# Side-chain replacements in a minibinder against a Vibrio outer membrane protein

A binder at this site had to cover tyrosine rings and aliphatic side chains while accommodating the charged groups scattered among them. The site spanned strands and loops of a Vibrio outer membrane protein with a beta-barrel domain, and the 67-residue minibinder met it with two helices and a loop. All structures and outcomes described here were computed, and none rests on a binding measurement.

Target sequence: MKNRSKILVPLTFGIFSSLSAYSNETTPDQNTSYDRIYVGYQALDDKYSEYNGIKIGYTNQIPNSGFLLGGEFSYNKSTNTYYDATLVDLNFNAGFDVVSLWSESEYKIVPYIKLGFGSYKEDYGNVDISDFGISRGLGIRYLGKHGLYLDASLQKQNVDVMNLTTVDIKWTGLSLGWSF

Starting binder: MSKEEELKKKLKKLKERYDKFFEFFFEHREEIKKEYGPGHPPPDKIYEALHAELIKILKELKELKKK

Computed backbone of the complex, before any changes:
Amino acid sequence: MKNRSKILVPLTFGIFSSLSAYSNETTPDQNTSYDRIYVGYQALDDKYSEYNGIKIGYTNQIPNSGFLLGGEFSYNKSTNTYYDATLVDLNFNAGFDVVSLWSESEYKIVPYIKLGFGSYKEDYGNVDISDFGISRGLGIRYLGKHGLYLDASLQKQNVDVMNLTTVDIKWTGLSLGWSF
Amino acid sequence: MSKEEELKKKLKKLKERYDKFFEFFFEHREEIKKEYGPGHPPPDKIYEALHAELIKILKELKELKKK
Repeated sequence: MKNRSKILVPLTFGIFSSLSAYSNETTPDQNTSYDRIYVGYQALDDKYSEYNGIKIGYTNQIPNSGFLLGGEFSYNKSTNTYYDATLVDLNFNAGFDVVSLWSESEYKIVPYIKLGFGSYKEDYGNVDISDFGISRGLGIRYLGKHGLYLDASLQKQNVDVMNLTTVDIKWTGLSLGWSF
Repeated sequence: MSKEEELKKKLKKLKERYDKFFEFFFEHREEIKKEYGPGHPPPDKIYEALHAELIKILKELKELKKK
């Protein structure tokens, strides 16, 4: 049976966000909540490859705090002269809105850490290498008043090569998109 | 089984994968030379890891023969 709490959480959170926004204008001691779904384009680089990707994510601010939790899925592909590389990543992230330390601004600047799972594949001819592994990283996210989403990140994954050795692949990333 | 025999088995398995990379990158050797310069190895992180492991195995075999 599908877990009803997964379906109900976003809907319930939306209702509470509306109430919190109203209360914020009149009662400073009210809980405020913040949640957003974002979509974006992502450019990743590793040592030899440049990736273009898409991402979708969700972020939620813990009530009465600057801490944000989130989850994100991305699909990233590189085609170069020599081979195709693909990274699919699912991560959970936790960060803090540093703007909240000095301002009640409607925008957020959120340094964060992330931990998740990555599927990495290189494809050249009738041979490919693929691995699932723990991905980990950190970044800074901007969430604008009107929905602008910007992100810069670093992440890495250990990829097993036929149980002979491992390679530690590192990506740097920039993302641009919109939050809702 | 001896340490030397273990390393030779590992080397054989590694060589099978390495030969596939070699064939592919050999066909592209002029492009690699133009883009990265003469003598540059194949620009692939997996190839780099396999090559490093190959060197490690060869060093271990060399040390065993000194004993």

Each step made two replacements in the best design so far.

Step 1. Binder lysine 13 was changed to glutamate and glutamate 48 to aspartate. The lysine had touched target Met162 and Leu164, and the glutamate had bonded to target Lys47 and Tyr48. Predicted affinity was lower. No reliable pose emerged to show why.

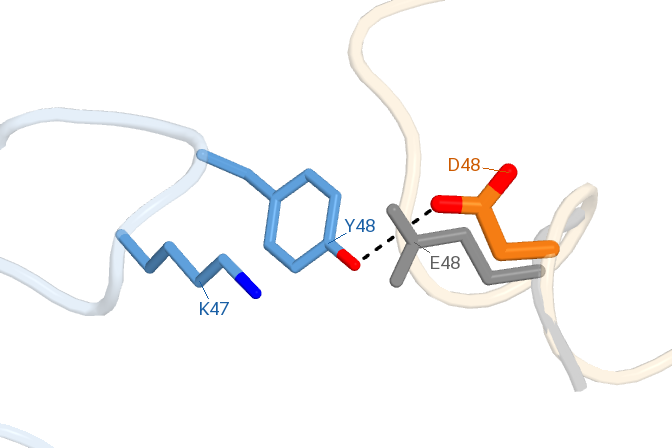
Glutamate 48 to aspartate beside target Lys47 and Tyr48, with the old side chain gray, the new one orange and target residues blue. Here and below, any dashes link polar atoms that lie close in one sampled model; the description keeps to bonds found in a majority of the models.

Step 2. The replacements were lysine 13 to arginine and isoleucine 46 to valine. The former had contacted target Met162 and Leu164, the latter target Ile129 and Val161. The modelled interface deteriorated. Although both changes were conservative, the binder could not be placed with confidence.

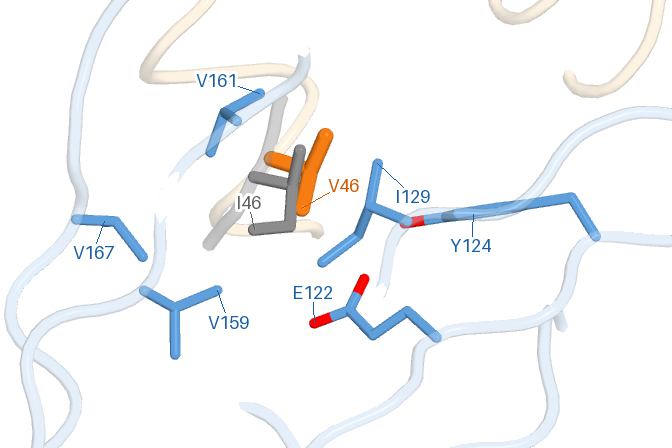
Isoleucine 46 to valine near target Ile129, Val159 and Val161.

Step 3. Phenylalanine 21, which lay against target Tyr124 and Ile129, went to tyrosine, and glutamate 48, paired with target Lys47, to glutamine. This was predicted to diminish binding. The pose was uncertain, so a lost salt bridge was only a possible cause.

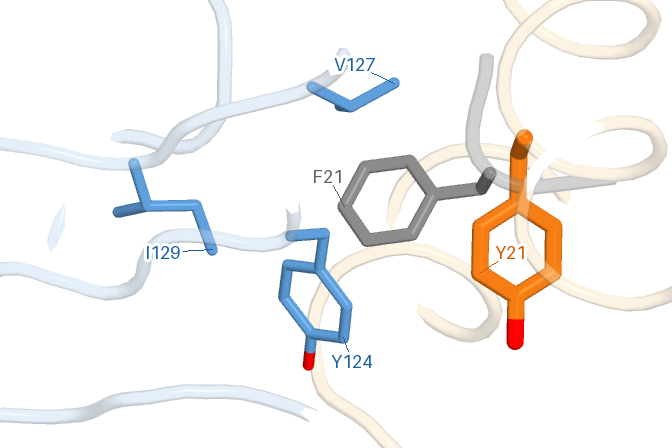
Phenylalanine 21 to tyrosine near target Tyr124, Val127 and Ile129.

Step 4. Aspartate 44 was changed to serine and lysine 45 to asparagine. The aspartate, in the loop, had sat near the like charge of target Glu122, while the lysine, opening the second helix, had formed salt bridges with target Asp46 and Glu122. The modelled interface improved, and both replacements were kept. Binder Ser44 hydrogen-bonded to target Glu122 and Tyr124, and binder Asn45 to target Asp46 and Tyr120. Less repulsion and new hydrogen bonds may have outweighed the lost salt bridges.

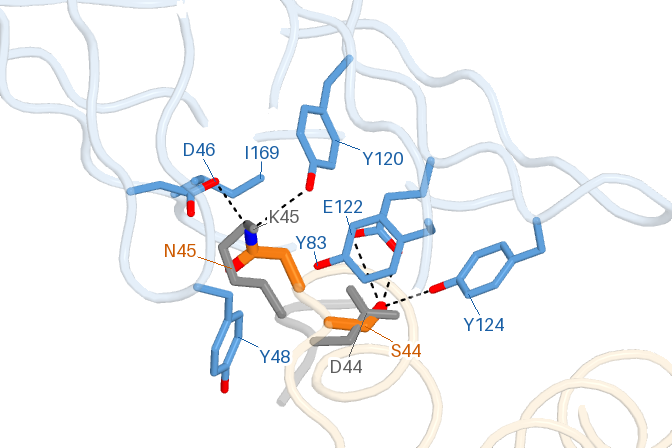
Aspartate 44 to serine and lysine 45 to asparagine among target Asp46, Tyr120, Glu122 and Tyr124.

Step 5. Asparagine 45 and isoleucine 46 both went to histidine. The first had bonded to target Asp46 and Tyr120, and the second had rested on target Tyr120, Glu122 and Ile129. Predicted affinity was lower. Binder His46 gained hydrogen bonds to target Glu122 and Asp131, but binder His45 lacked the bond to target Tyr120. That loss, or burial of a polar ring, may have been responsible.

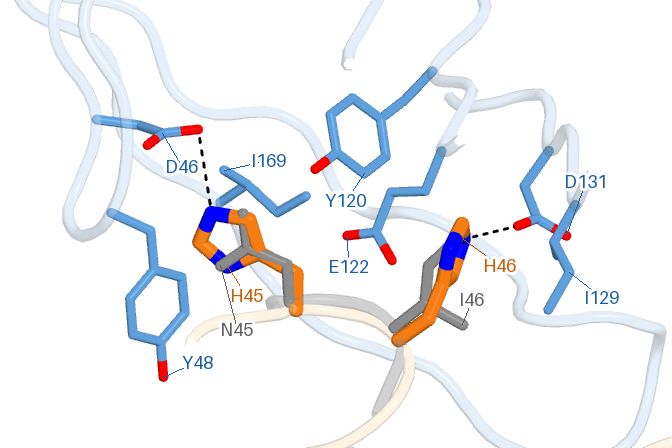
Asparagine 45 and isoleucine 46 to histidine near target Asp46, Tyr120, Glu122 and Asp131.

Step 6. Histidine 28, beside target Tyr82, was changed to tyrosine, and isoleucine 46, over target Tyr120, Glu122 and Ile129, to phenylalanine. The pair was predicted to boost binding and was carried forward. Binder Tyr28 also reached target Thr81, and binder Phe46 extended to target Asp131 and Val161. The larger rings probably covered more surface, though their contributions could not be separated.

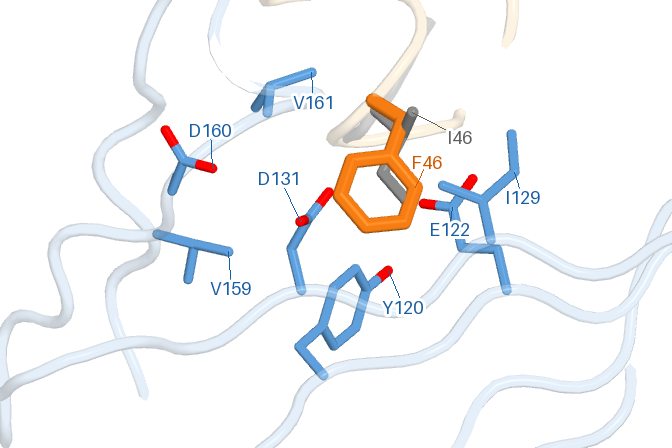
Isoleucine 46 to phenylalanine over target Tyr120, Ile129, Asp131 and Val161.

Step 7. Phenylalanine 24 and lysine 62 both went to glutamate. The ring had lain against target Tyr82 and Tyr124, whereas the lysine had no lasting contact. The modelled interface deteriorated sharply. Binder Glu24 only grazed target Val127 and position 62 remained uninvolved, which pointed to lost aromatic packing.

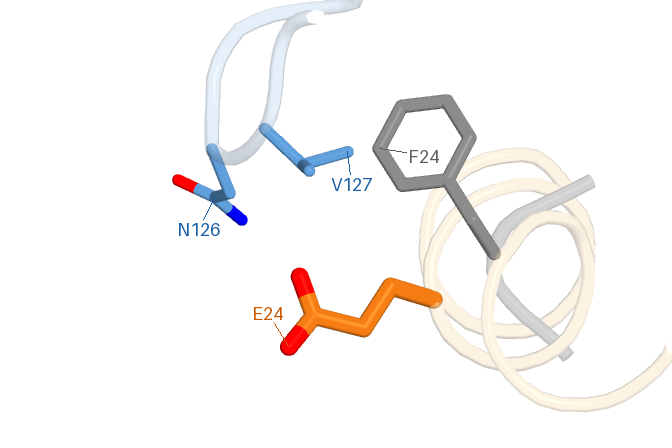
Phenylalanine 24 to glutamate near target Asn126 and Val127, with the old binder laid onto the new pose.

Step 8. Phenylalanine 25 was changed to tyrosine and glutamate 53 to valine. The ring had touched target Tyr82, Tyr83 and Tyr124, and the glutamate had hydrogen-bonded to target Thr165. Predicted affinity was much lower. Binder Val53 met target Val161, Leu164 and Thr165, but binder Tyr25 held no steady contact. The added packing apparently did not repay the lost ring contacts and hydrogen bond.

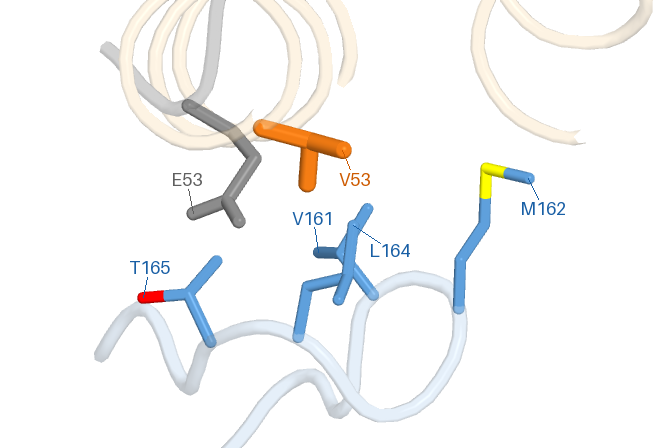
Glutamate 53 to valine beside target Val161, Leu164 and Thr165.

Step 9. Arginine 17, against target Met162, went to tyrosine, and glutamate 31, whose contact with target Tyr82 included a backbone hydrogen bond, to methionine. The modelled interface deteriorated. Binder Tyr17 additionally reached target Ile129, while binder Met31 left target Tyr82 for Thr81, possibly loosening the hold on that loop.

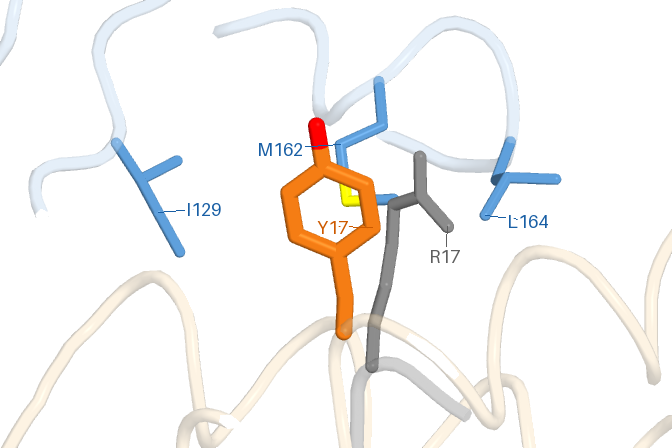
Arginine 17 to tyrosine near target Ile129, Met162 and Leu164.

Step 10. Phenylalanine 25, among three target tyrosines, was changed to arginine, and asparagine 45, bonded to target Asp46 and Tyr120, to aspartate. This was predicted to diminish binding greatly. No dependable pose resulted, but repulsion from target Asp46 and Glu122 and loss of ring packing were both plausible.

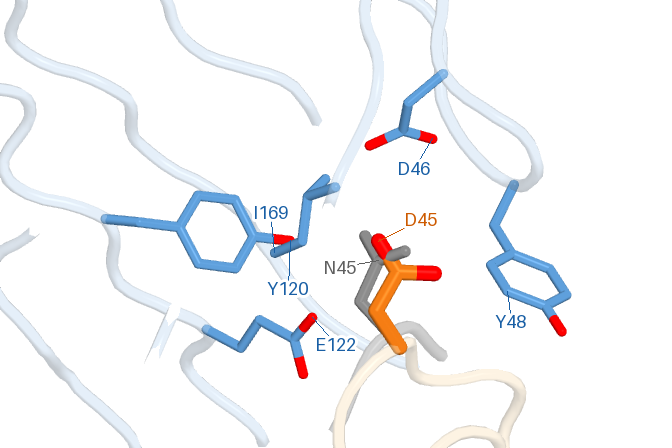
Asparagine 45 to aspartate near target Asp46, Tyr120 and Glu122.

Step 11. Asparagine 45 went to proline and phenylalanine 46 to histidine. Together they had engaged target strand residues including Asp46, Tyr120 and Ile129. Predicted affinity was far lower. Binder Pro45 made no hydrogen bonds to the target, while binder His46 again bonded to target Glu122 and Asp131. Proline's lack of donors and histidine's polarity may both have counted.

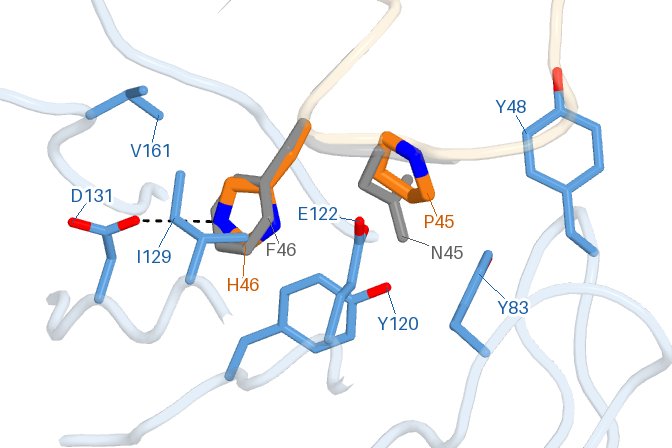
Asparagine 45 to proline and phenylalanine 46 to histidine near target Tyr48, Tyr120, Glu122 and Asp131.

Step 12. Phenylalanine 24, on target Tyr82 and Tyr124, was changed to aspartate, and leucine 50, on target Val161 and Met162, to phenylalanine. The modelled interface deteriorated severely. The binder's placement was unreliable, though step 7 suggested that an acid suited position 24 poorly.

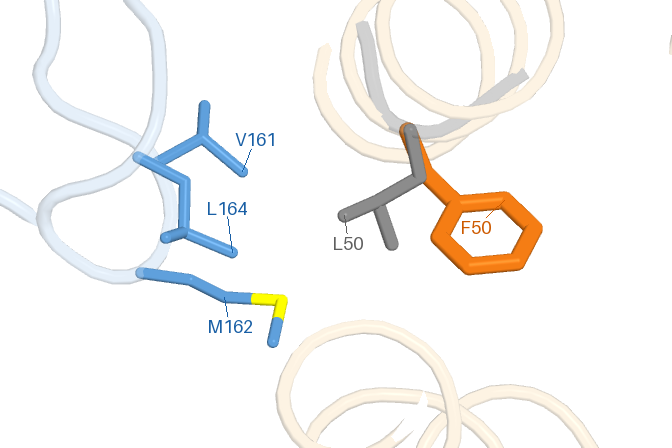
Leucine 50 to phenylalanine beside target Val161, Met162 and Leu164.

Step 13. The replacements were phenylalanine 21 to tryptophan and alanine 49 to leucine. The former had touched target Tyr124, Ile129 and Met162, the latter target Val161 and Val167. They were predicted to diminish binding markedly. Binder Trp21 hydrogen-bonded to target Tyr124 and binder Leu49 reached target Val159, but the first helix lost contacts with target Leu164 and Thr81. The extra bulk may have displaced it.

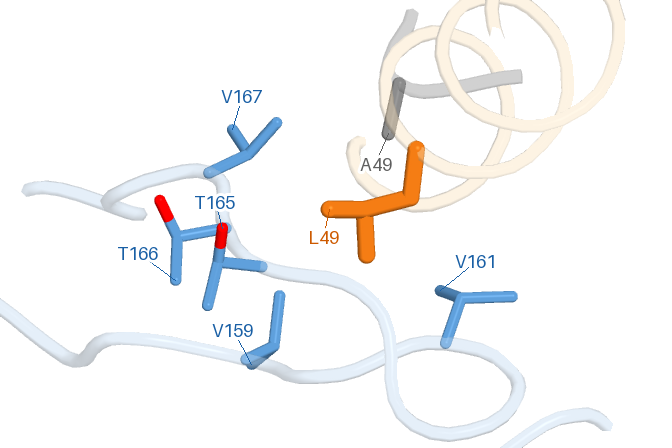
Alanine 49 to leucine among target Val159, Val161 and Val167.

Step 14. Serine 44, bonded to target Glu122 and Tyr124, went to leucine, and alanine 49, on target Val161 and Val167, to asparagine. Predicted affinity was much lower. No trustworthy pose was obtained, but leucine lacks the hydroxyl for those bonds, and an amide would probably suit the valines poorly.

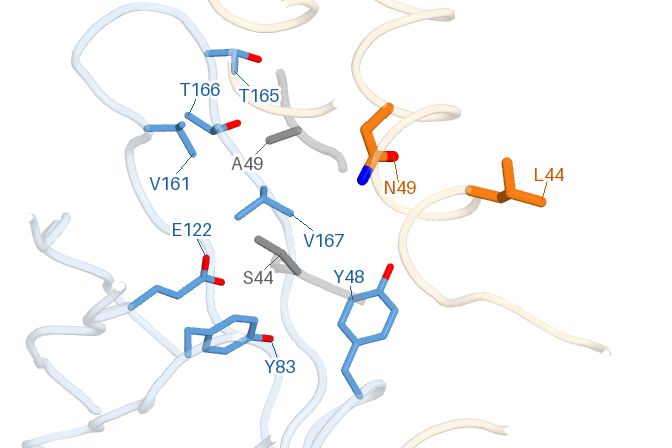
Serine 44 to leucine and alanine 49 to asparagine near target Glu122, Val161 and Val167, with the variant laid onto the earlier pose.

Step 15. Phenylalanine 24, against target Tyr82 and Tyr124, was changed to alanine, and glutamate 35, hydrogen-bonded to target Tyr82, to aspartate. The modelled interface deteriorated greatly. Binder Ala24 touched only target Val127, and binder Asp35 scarcely reached target Tyr82. Both side chains were apparently too short for the former partners.

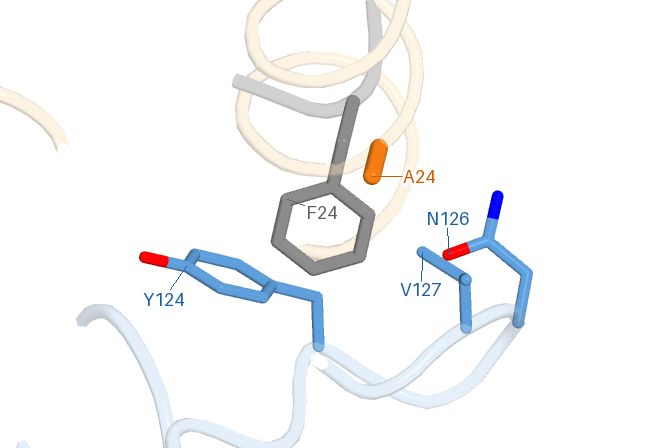
Phenylalanine 24 to alanine near target Tyr124 and Val127, with the old binder laid onto the new pose.

Step 16. Glutamate 4 and phenylalanine 21 both went to isoleucine. The glutamate had no lasting contact, and the ring had touched target Tyr124, Ile129 and Met162. Predicted affinity was much higher, and both replacements were kept. Binder Ile4 stayed out of the interface, while binder Ile21 retained target Tyr124 and Ile129. Binder Lys13 gained a hydrogen bond to the backbone of target Met162, and binder Lys20 met target Val127, although some other contacts lapsed. A smaller residue 21 may have let the helix settle, but an effect of position 4 could not be excluded.

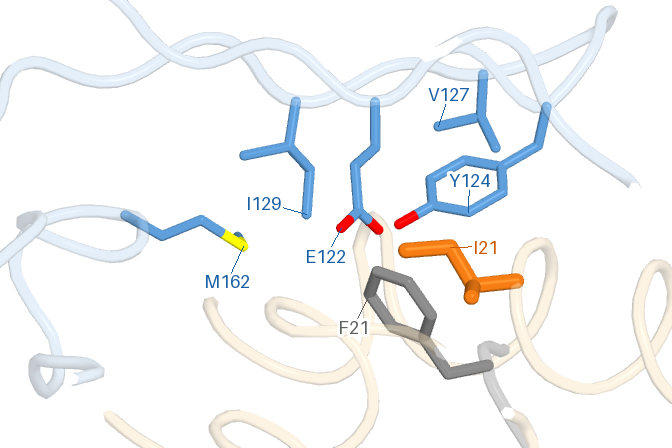
Phenylalanine 21 to isoleucine near target Tyr124, Ile129 and Met162.

Step 17. Phenylalanine 24, now on target Tyr82, Tyr83 and Tyr124, was changed to asparagine, and glutamate 48, bonded to target Lys47 and Tyr48, to aspartate. The pair was predicted to diminish binding strongly. Binder Asn24 kept only target Tyr124, and binder Asp48 held target Tyr48 but lost the salt bridge. Either loss could have contributed.

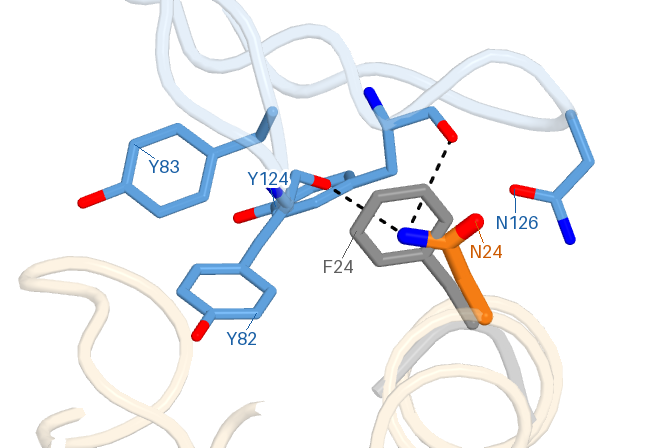
Phenylalanine 24 to asparagine beside target Tyr82, Tyr83 and Tyr124.

The best design overall came from step 16 and carried Ile4, Ile21, Tyr28, Ser44, Asn45 and Phe46. Its interface was modelled with confidence, and its predicted affinity was much higher than at the start.

Final binder: MSKIEELKKKLKKLKERYDKIFEFFFEYREEIKKEYGPGHPPPSNFYEALHAELIKILKELKELKKK

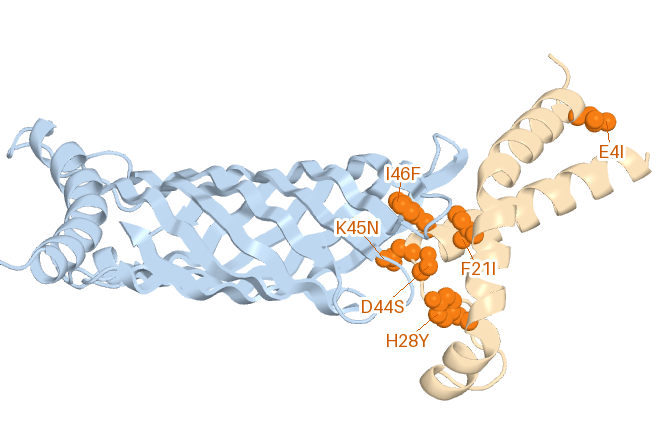
The final complex, with the target pale blue, the binder pale orange and the replaced side chains as orange spheres.

Because replacements came in pairs, preferences at single positions remained inferences. On the binder's first helix, the predictions favored phenylalanines at 24 and 25 against the cluster of target Tyr82, Tyr83 and Tyr124, with tyrosine at 28 and a compact aliphatic residue at 21. Around target Asp46 and Glu122 they favored neutral hydrogen-bonding groups, serine at binder position 44 and asparagine at 45, followed by a nonpolar ring at 46 across the strands. They also favored keeping a small alanine at 49 against the target's valines, and glutamates at 35 and 48 long enough to reach target Tyr82 and Lys47. They disfavored designs with small or polar residues at binder position 24, tyrosine or arginine at 25, larger rings at 21, aspartate or proline at 45, or histidine at 45 or 46, even where new contacts appeared.